# Shaping a minibinder for a Corynebacterium thioesterase-like protein

The target, a fluoroacetyl-CoA-specific thioesterase-like domain-containing protein from Corynebacterium: MLTPNDTFTMDYTVAPGHTVGDILPEAAEFTALPDVFTTGCLLAIMEWACIRQLNPHLGEGQISLGVGMTMTHDAPCTTGARLVIECTPTQVTEKFVTWEVEVRAADTAVVMGRGTHTRAIVAREKFSAAVNRAAPELGGEQLRNP

The starting binder, 66 residues long: VTLEEVREALREAQRARGRAVGARAAFSFQLRYEGFDREVEEAYERREREYEEADRNFQRVLREYL

Predicted complex (target, then binder):
């Protein structure tokens, strides 16, 4: 089980596909904006760091699912910016983990964003079965990687 | 009361809010997919109370600064 208050750090460099101009190319409203790092990818890298810290602590046949997130996007940056993500578990049980997450520019320490993230720890097979059972009612396909 | 004290109180309230949102998300997930679990519900209630306290503290500190 993860140790509460044990900070994990991850480096990330903003990639061309992760700016507002590229994230949803079909959305003219996005492509008309100045081409900065998108809030959606900021959320994604915060989640990614949490997954990376948690995965070594999962049991056989377990996965985690993102179930909650809060965030503020506090400063803009552009492709090539080097960022540091820090995630610190603040609440840890056998079923759930909540982190505080902060993203900063590597060189200047300017805060890009802050937030919290919560993941549920579940049995992979049970979750995949439930998703596949519900998929037809939602008009969706069966999972490709159950 | 200093500006830095206001900033710190705000940050503490923001962190407490985040923990409460997470606990509510955990409780909602648990209830929907695995049934009622008293420990999960109690954690949710506790984090909500902690947020309410942190928010009241921030409002008090801000009022004193102003």
């Amino acid at each position: 089980m993860l140790t509460p208050n044990d900070t994990f750090t991850m480096d990330y460099t903003v990639a061309p596909g992760h700016t507002v101009g590229d994230i949803l190319p079909e959305a003219a409203e996005f492509t008309a904006l100045p081409d900065v790092f998108t809030t959606g990818c900021l959320l994604a890298i915060m989640e990614w760091a949490c997954i990376r810290q948690l995965n070594p602590h999962l049991g056989e046949g377990q996965i985690s699912l993102g179930v909650g997130m809060t965030m503020t996007h506090d400063a803009p940056c552009t492709t090539g910016a080097r960022l540091v993500i820090e995630c610190t578990p603040t609440q840890v049980t056998e079923k759930f983990v909540t982190w505080e997450v902060e993203v900063r520019a590597a060189d200047t320490a300017v805060v890009m964003g802050r937030g919290t993230h919560t993941r549920a720890i579940v049995a992979r097979e049970k979750f995949s079965a439930a998703v596949n059972r519900a998929a037809p009612e939602l008009g969706g396909e069966q999972l490709r990687n159950p | 009361v200093t500006l830095e004290e206001v900033r710190e109180a705000l940050r503490e309230a923001q962190r407490a809010r985040g923990r409460a949102v997470g606990a509510r998300a955990a409780f909602s997930f648990q209830l929907r997919y695995e049934g009622f679990d008293r420990e999960v519900e109690e954690a949710y209630e506790r984090r909500e109370r902690e947020y309410e306290e942190a928010d009241r503290n921030f409002q008090r500190v801000l009022r004193e600064y102003l």

The target's site spans a sheet bearing Leu65, Val67, Phe96 and Val122, a loop carrying Lys95, and a helical stretch including Lys126 and Phe127. The binder meets it with two helices and their connecting loop. All structures and outcomes here are a model's predictions, plausible but untested by experiment.

Each round changes the incumbent, the best design so far. Residues are the binder's unless assigned to the target.

## Round 1: p.Gly22Gln and p.Arg47Ala

Together, p.Gly22Gln and p.Arg47Ala would impair recognition of the target. True? True, as predicted: no reliable pose emerges. Gly22, in the first helix, grazes target Thr98 and Thr118, so glutamine may not fit. Alanine also forfeits the hydrogen bond from Arg47, in the second helix, to target Gln91. Either could matter.

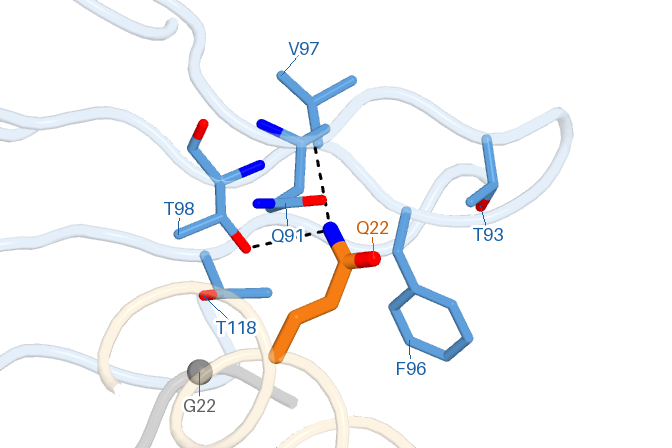
Position 22 with p.Gly22Gln near target Thr98 and Thr118, showing the old side chain in gray, the new in orange and target residues in blue. Only one of the repeated predictions is pictured each time, with dashes for its possible hydrogen bonds; only those that persist from model to model count as bonds in the text.

## Round 2: p.Val21Phe

Does p.Val21Phe improve binding? No, predicted binding worsens. Val21, in the first helix, rests against target Thr70, whereas phenylalanine leaves the complex without a convincing arrangement. The ring is probably too bulky here.

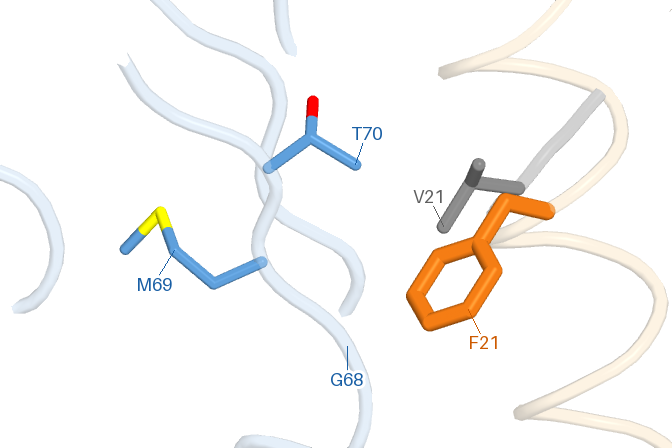
The p.Val21Phe replacement beside target Gly68, Met69 and Thr70.

## Round 3: p.Arg17Tyr, p.Gly22Tyr and p.Glu34Gln

Do p.Arg17Tyr, p.Gly22Tyr and p.Glu34Gln help, or are they a liability? They are a predicted liability, and the pose becomes uncertain. Arg17 only brushes target Thr70, while loop residue Glu34 has a salt bridge to target Lys95 that neutral glutamine cannot keep. Crowding at position 22 is again a suspect.

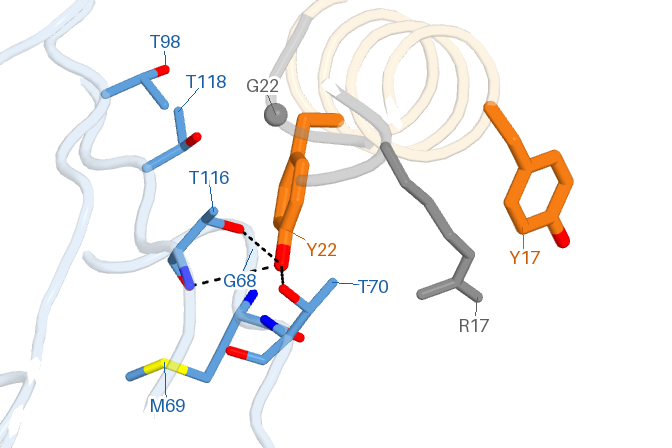
The p.Gly22Tyr and p.Arg17Tyr replacements near target Thr70, Thr98 and Thr118.

## Round 4: p.Leu10His, p.Arg19Asp and p.Arg24Lys

Would the binder bind better or worse after p.Leu10His, p.Arg19Asp and p.Arg24Lys? Better, the model predicts, and all three first-helix replacements are kept. Position 19 trades a salt bridge with target Glu100 for hydrogen bonds to target Thr90 and Gln91, partners suited to a short acceptor. Arg15 settles against target Thr90, and Arg11 no longer sits near the like-charged target Arg114. Positions 10 and 24 make no lasting contact before or after, but their contributions cannot be separated out.

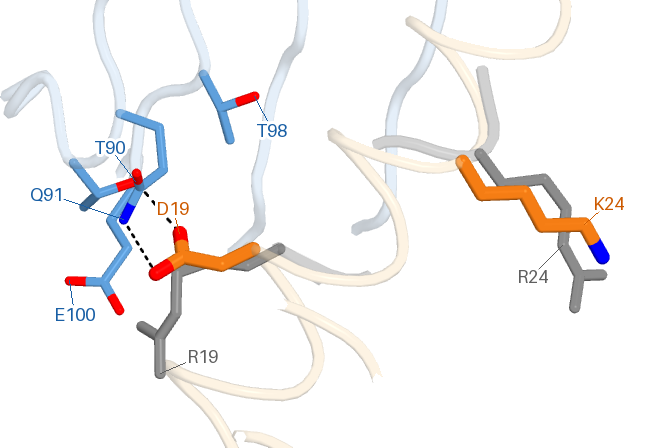
The p.Arg19Asp and p.Arg24Lys replacements with target Thr90, Gln91 and Glu100.

## Round 5: p.Glu34Met

What is the likely effect of p.Glu34Met? Likely a gain in binding, and it joins the incumbent. Glu34 by now pairs with target Lys126. Methionine instead nestles against target Val122, Lys126 and Phe127, with a backbone hydrogen bond to that lysine. Burying nonpolar surface seems worth more here than the salt bridge. Elsewhere, Ala23 meets target Phe96 as Phe29 leaves it.

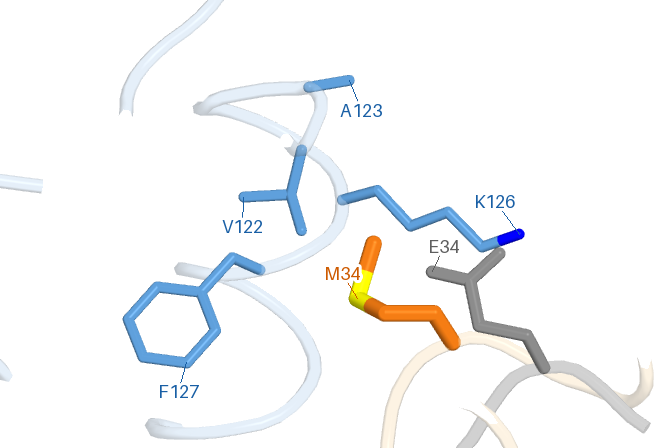
The p.Glu34Met replacement beside target Val122, Lys126 and Phe127.

## Round 6: p.Gly18Thr, p.Ala23Lys and p.Met34Tyr

Introducing p.Gly18Thr, p.Ala23Lys and p.Met34Tyr would impair recognition. True? True, and severely in the prediction, which finds no dependable pose. In the first helix, Gly18 skims target Thr98 and Thr116, and Ala23 touches target Phe96. Larger residues may crowd either spot, and rigid tyrosine may not fit where methionine does.

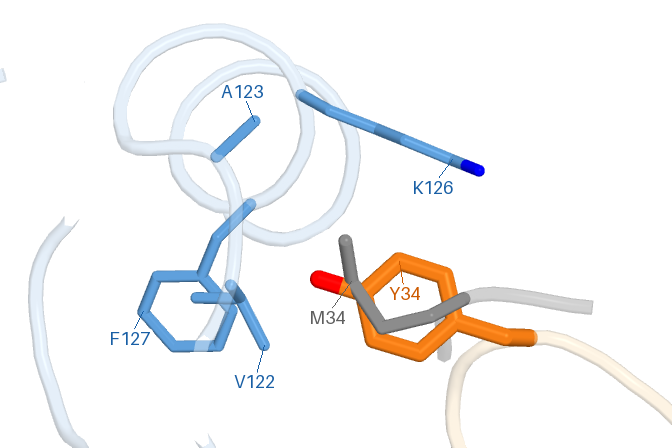
The p.Met34Tyr replacement with target Val122, Lys126 and Phe127.

## Round 7: p.Ala23Glu and p.Val40Phe

Do p.Ala23Glu and p.Val40Phe improve binding? No, computed binding is far worse, with no settled placement. Glutamate puts a charge where alanine meets target Phe96, and phenylalanine adds bulk where Val40, in the second helix, leans on target Lys95. Both are plausible causes.

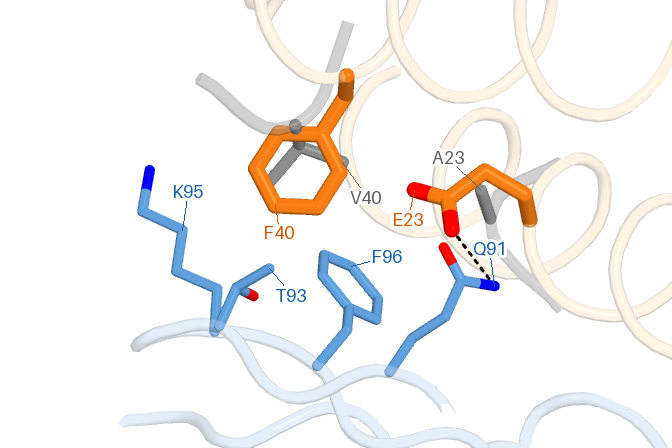
The p.Val40Phe and p.Ala23Glu replacements around target Lys95 and Phe96.

## Round 8: p.Gly18Leu, p.Asp19Asn and p.Glu39Asn

Are p.Gly18Leu, p.Asp19Asn and p.Glu39Asn an improvement or a liability? A liability, by prediction. Leu18 makes fuller contact with target Thr116, Asn19 retains the hydrogen bonds, and Asn39 removes a second-helix charge near target Glu94. These look harmless, but Arg15 loses its packing against target Thr90 and Glu100, perhaps because leucine displaces the helix.

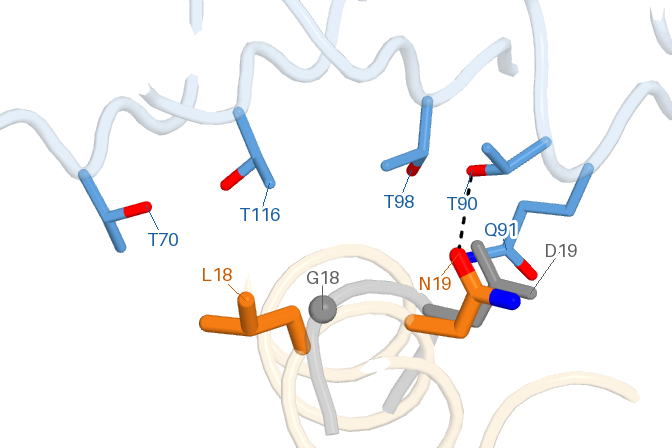
The p.Asp19Asn and p.Gly18Leu replacements near target Thr90, Gln91 and Thr116.

## Round 9: p.Gln30Phe

Would binding be better or worse after p.Gln30Phe? Better, in the model, so phenylalanine stays. Gln30, late in the first helix, hardly reaches target Lys95. The ring lies against that lysine and target Ala120 and Val122, apparently covering an underused nonpolar patch. Val40 also gains contact with target Phe96.

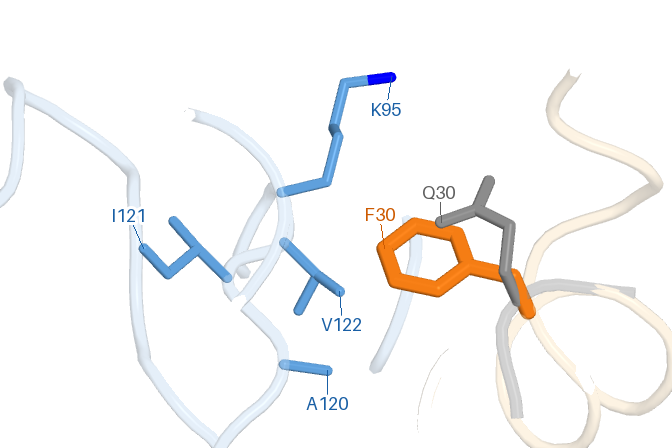
The p.Gln30Phe replacement among target Lys95, Ala120 and Val122.

## Round 10: p.Tyr33Trp and p.Arg47Ala

What should we expect from p.Tyr33Trp and p.Arg47Ala? A predicted gain in binding, and both are carried forward. Tyr33, ending the first helix, just grazes target Ala130. The broader tryptophan covers target Ala130 and Ala134, whose small side chains plausibly leave room for it. Ala47 gives up the hydrogen bond to target Gln91, and Arg15 loses a salt bridge to target Glu100. Neither seems essential, which shifts suspicion in round 1 toward Gln22.

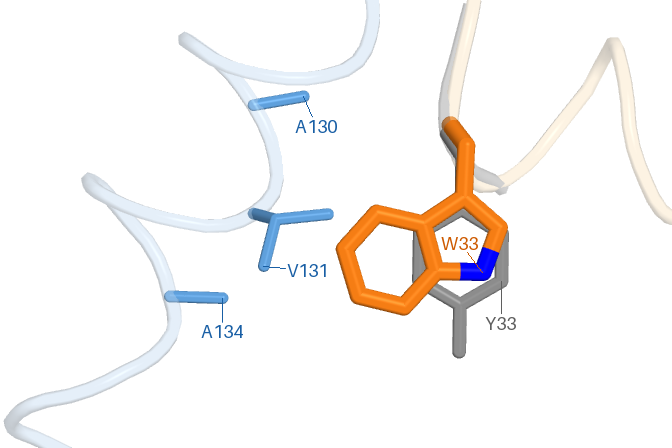
The p.Tyr33Trp replacement beside target Ala130, Val131 and Ala134.

## Round 11: p.Met34Leu, p.Glu39Asp and p.Ala43Arg

Making p.Met34Leu, p.Glu39Asp and p.Ala43Arg would impair recognition. True? True, modelled recognition declines. Leucine keeps methionine's other contacts but misses target Phe127. In the second helix, Asp39 avoids target Glu94, and Arg43 adds target Thr93 to alanine's contact with target Phe96. Leucine's shorter reach may be the cost, though it is not tested alone.

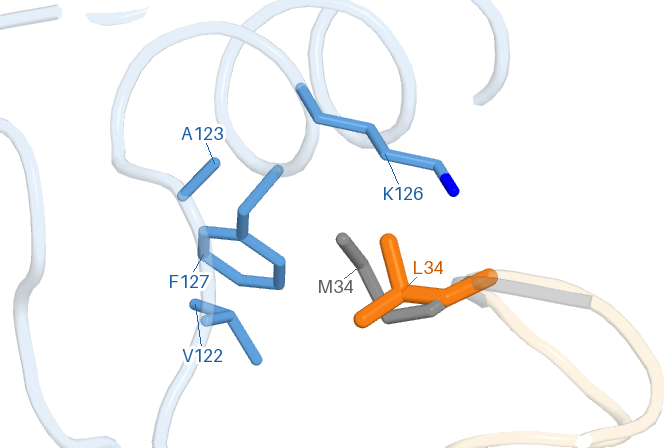
The p.Met34Leu replacement with target Val122, Lys126 and Phe127.

## Round 12: p.Gly22Asn and p.Met34Phe

Do p.Gly22Asn and p.Met34Phe improve binding? No, predicted binding falls sharply and no trustworthy pose remains. Asparagine must fit the narrow gap by target Thr98 and Thr118, while a stiff ring replaces flexible methionine against target Val122, Lys126 and Phe127. Both echo earlier setbacks, so blame stays unresolved.

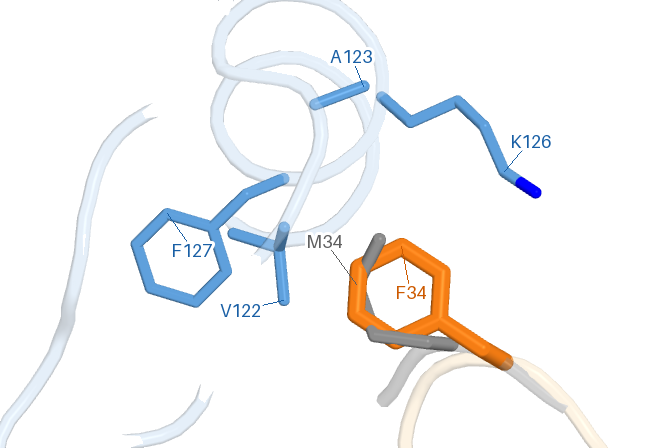
The p.Met34Phe replacement near target Val122, Lys126 and Phe127.

## Round 13: p.Ala23Ser and p.Phe29Tyr

Do p.Ala23Ser and p.Phe29Tyr help binding or hinder it? They are expected to hinder it. Serine still touches target Phe96. Tyr29, in the first helix, keeps target Leu65, Val67 and Ala120 but loses target Val122 and Phe127. Trp33 also leaves both target alanines, and Met34 leaves target Phe127. A hydroxyl in this greasy cluster may push neighbouring contacts apart.

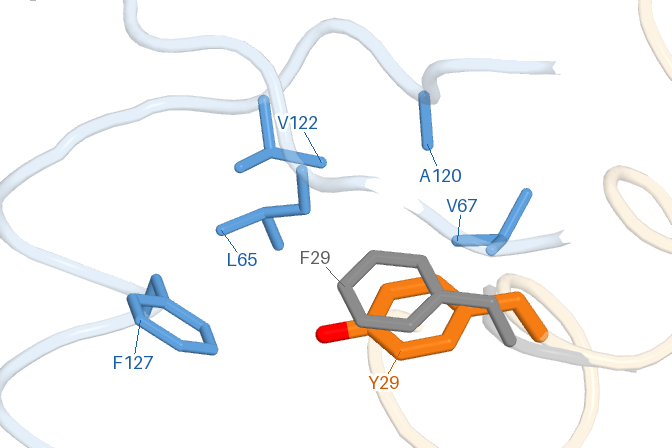
The p.Phe29Tyr replacement among target Leu65, Val67, Ala120, Val122 and Phe127.

## Round 14: p.Val40Leu

Would the binder fare better or worse with p.Val40Leu? Worse, according to the prediction. Leucine touches target Lys95 and Phe96 just as valine does, but Ala43 loses target Phe96. The longer side chain may nudge the second helix away, although the contacts give no clear explanation.

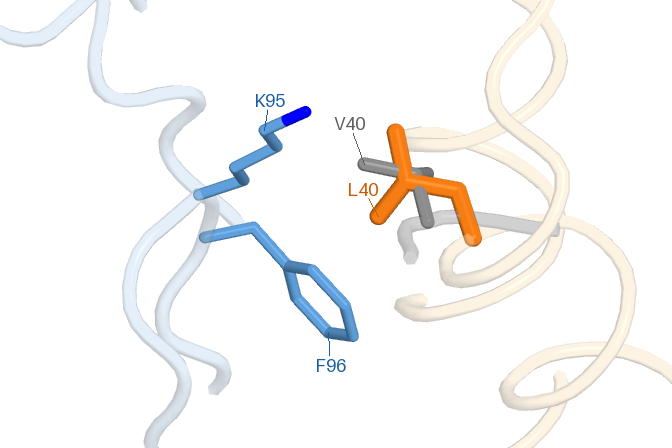
The p.Val40Leu replacement beside target Lys95 and Phe96.

## Round 15: p.Ala26Pro and p.Phe30Leu

What is the likely effect of p.Ala26Pro and p.Phe30Leu? Likely a large loss in binding, with the pose left undetermined. Ala26 sits against target Phe96 within the first helix, where proline would disrupt backbone hydrogen bonding. Leucine also offers less surface than phenylalanine to target Lys95, Ala120 and Val122.

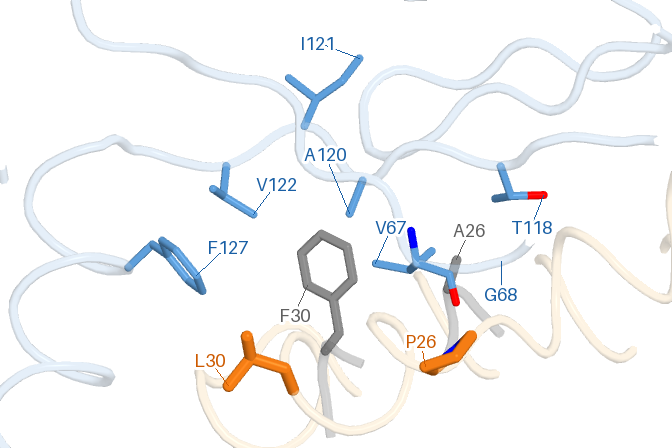
The p.Phe30Leu and p.Ala26Pro replacements, overlaid on the incumbent's pose, near target Val67, Ala120 and Val122.

## Round 16: p.Asp19Gly

On its own, p.Asp19Gly would impair recognition. True? True, predicted recognition weakens. Glycine loses the hydrogen bond to target Thr90 and scarcely meets target Gln91, and Phe29 slips off target Val122. Arg15 regains its salt bridge to target Glu100, which does not compensate. Aspartate's side chain appears to help anchor the helix.

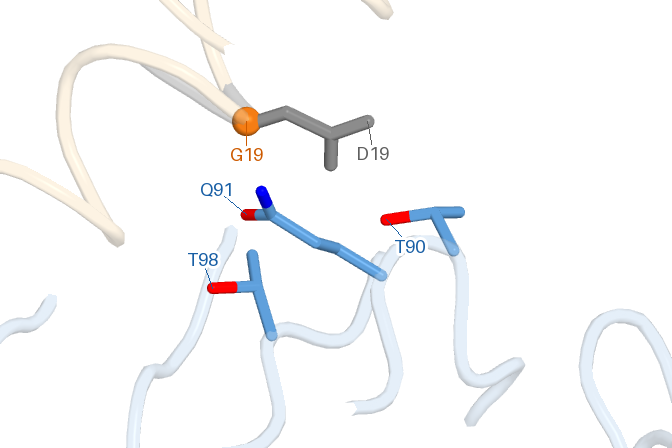
The p.Asp19Gly replacement near target Thr90, Gln91 and Thr98.

## Round 17: p.Ala23Met and p.Phe30Trp

Do p.Ala23Met and p.Phe30Trp improve binding? No, they make predicted binding much worse. Met23 still contacts target Phe96, while Trp30 keeps target Lys95 and Val122 but loses target Ala120. Asp19 packs less well, though other contacts appear, including Trp33 with target Val131. Overfilling is possible, but these changes hardly explain so large a drop.

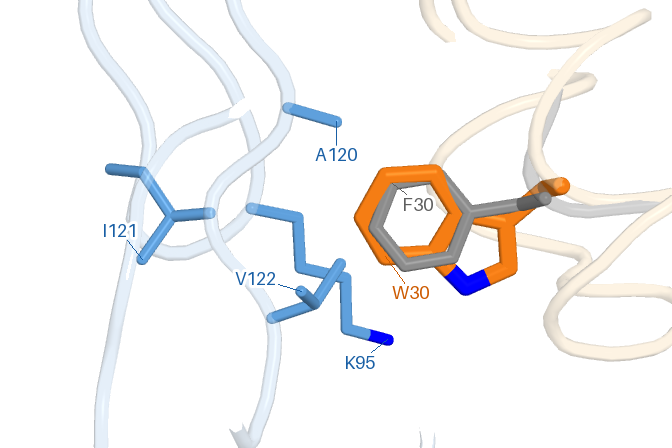
The p.Phe30Trp replacement among target Lys95, Ala120 and Val122.

## What this target wants

The best design comes from round 10. It carries p.Leu10His, p.Arg19Asp, p.Arg24Lys, p.Gln30Phe, p.Tyr33Trp, p.Glu34Met and p.Arg47Ala, and is predicted to bind far better than the start, with a confidently modelled interface.

Its sequence: VTLEEVREAHREAQRARGDAVGAKAAFSFFLRWMGFDREVEEAYERAEREYEEADRNFQRVLREYL

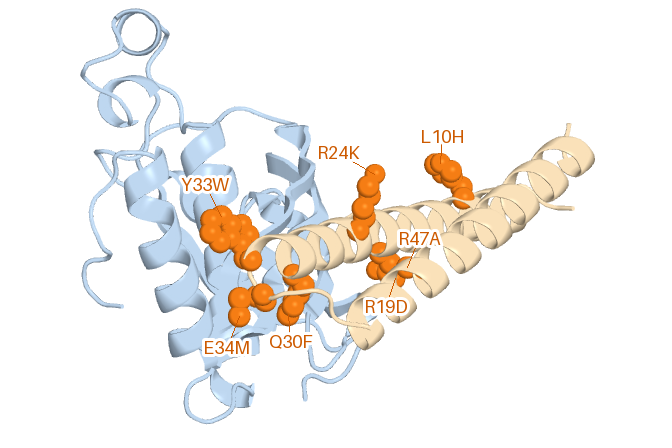
The final complex, with the target in pale blue, the binder in pale orange and side chains that differ from the start as orange spheres.

The predictions favor a closely fitted nonpolar core: Phe29 and Phe30 on the target's sheet around Ala120 and Val122, Trp33 over target Ala130 and Ala134, and flexible Met34 reaching target Phe127. They favor compact side chains around target Phe96, namely alanine at 23, 26 and 43 and valine at 40. At the edges, Asp19 hydrogen-bonds to target Thr90, and Asp37 forms a salt bridge with target Lys95.

They disfavor added bulk at 21 and 40 and removing the side chain at 19. Less certainly, since these changes come only in combinations, they argue against replacing Gly18, Gly22 or Ala23, and against proline at 26, a hydroxyl at 29, resizing Phe30, or leucine or an aromatic ring at 34.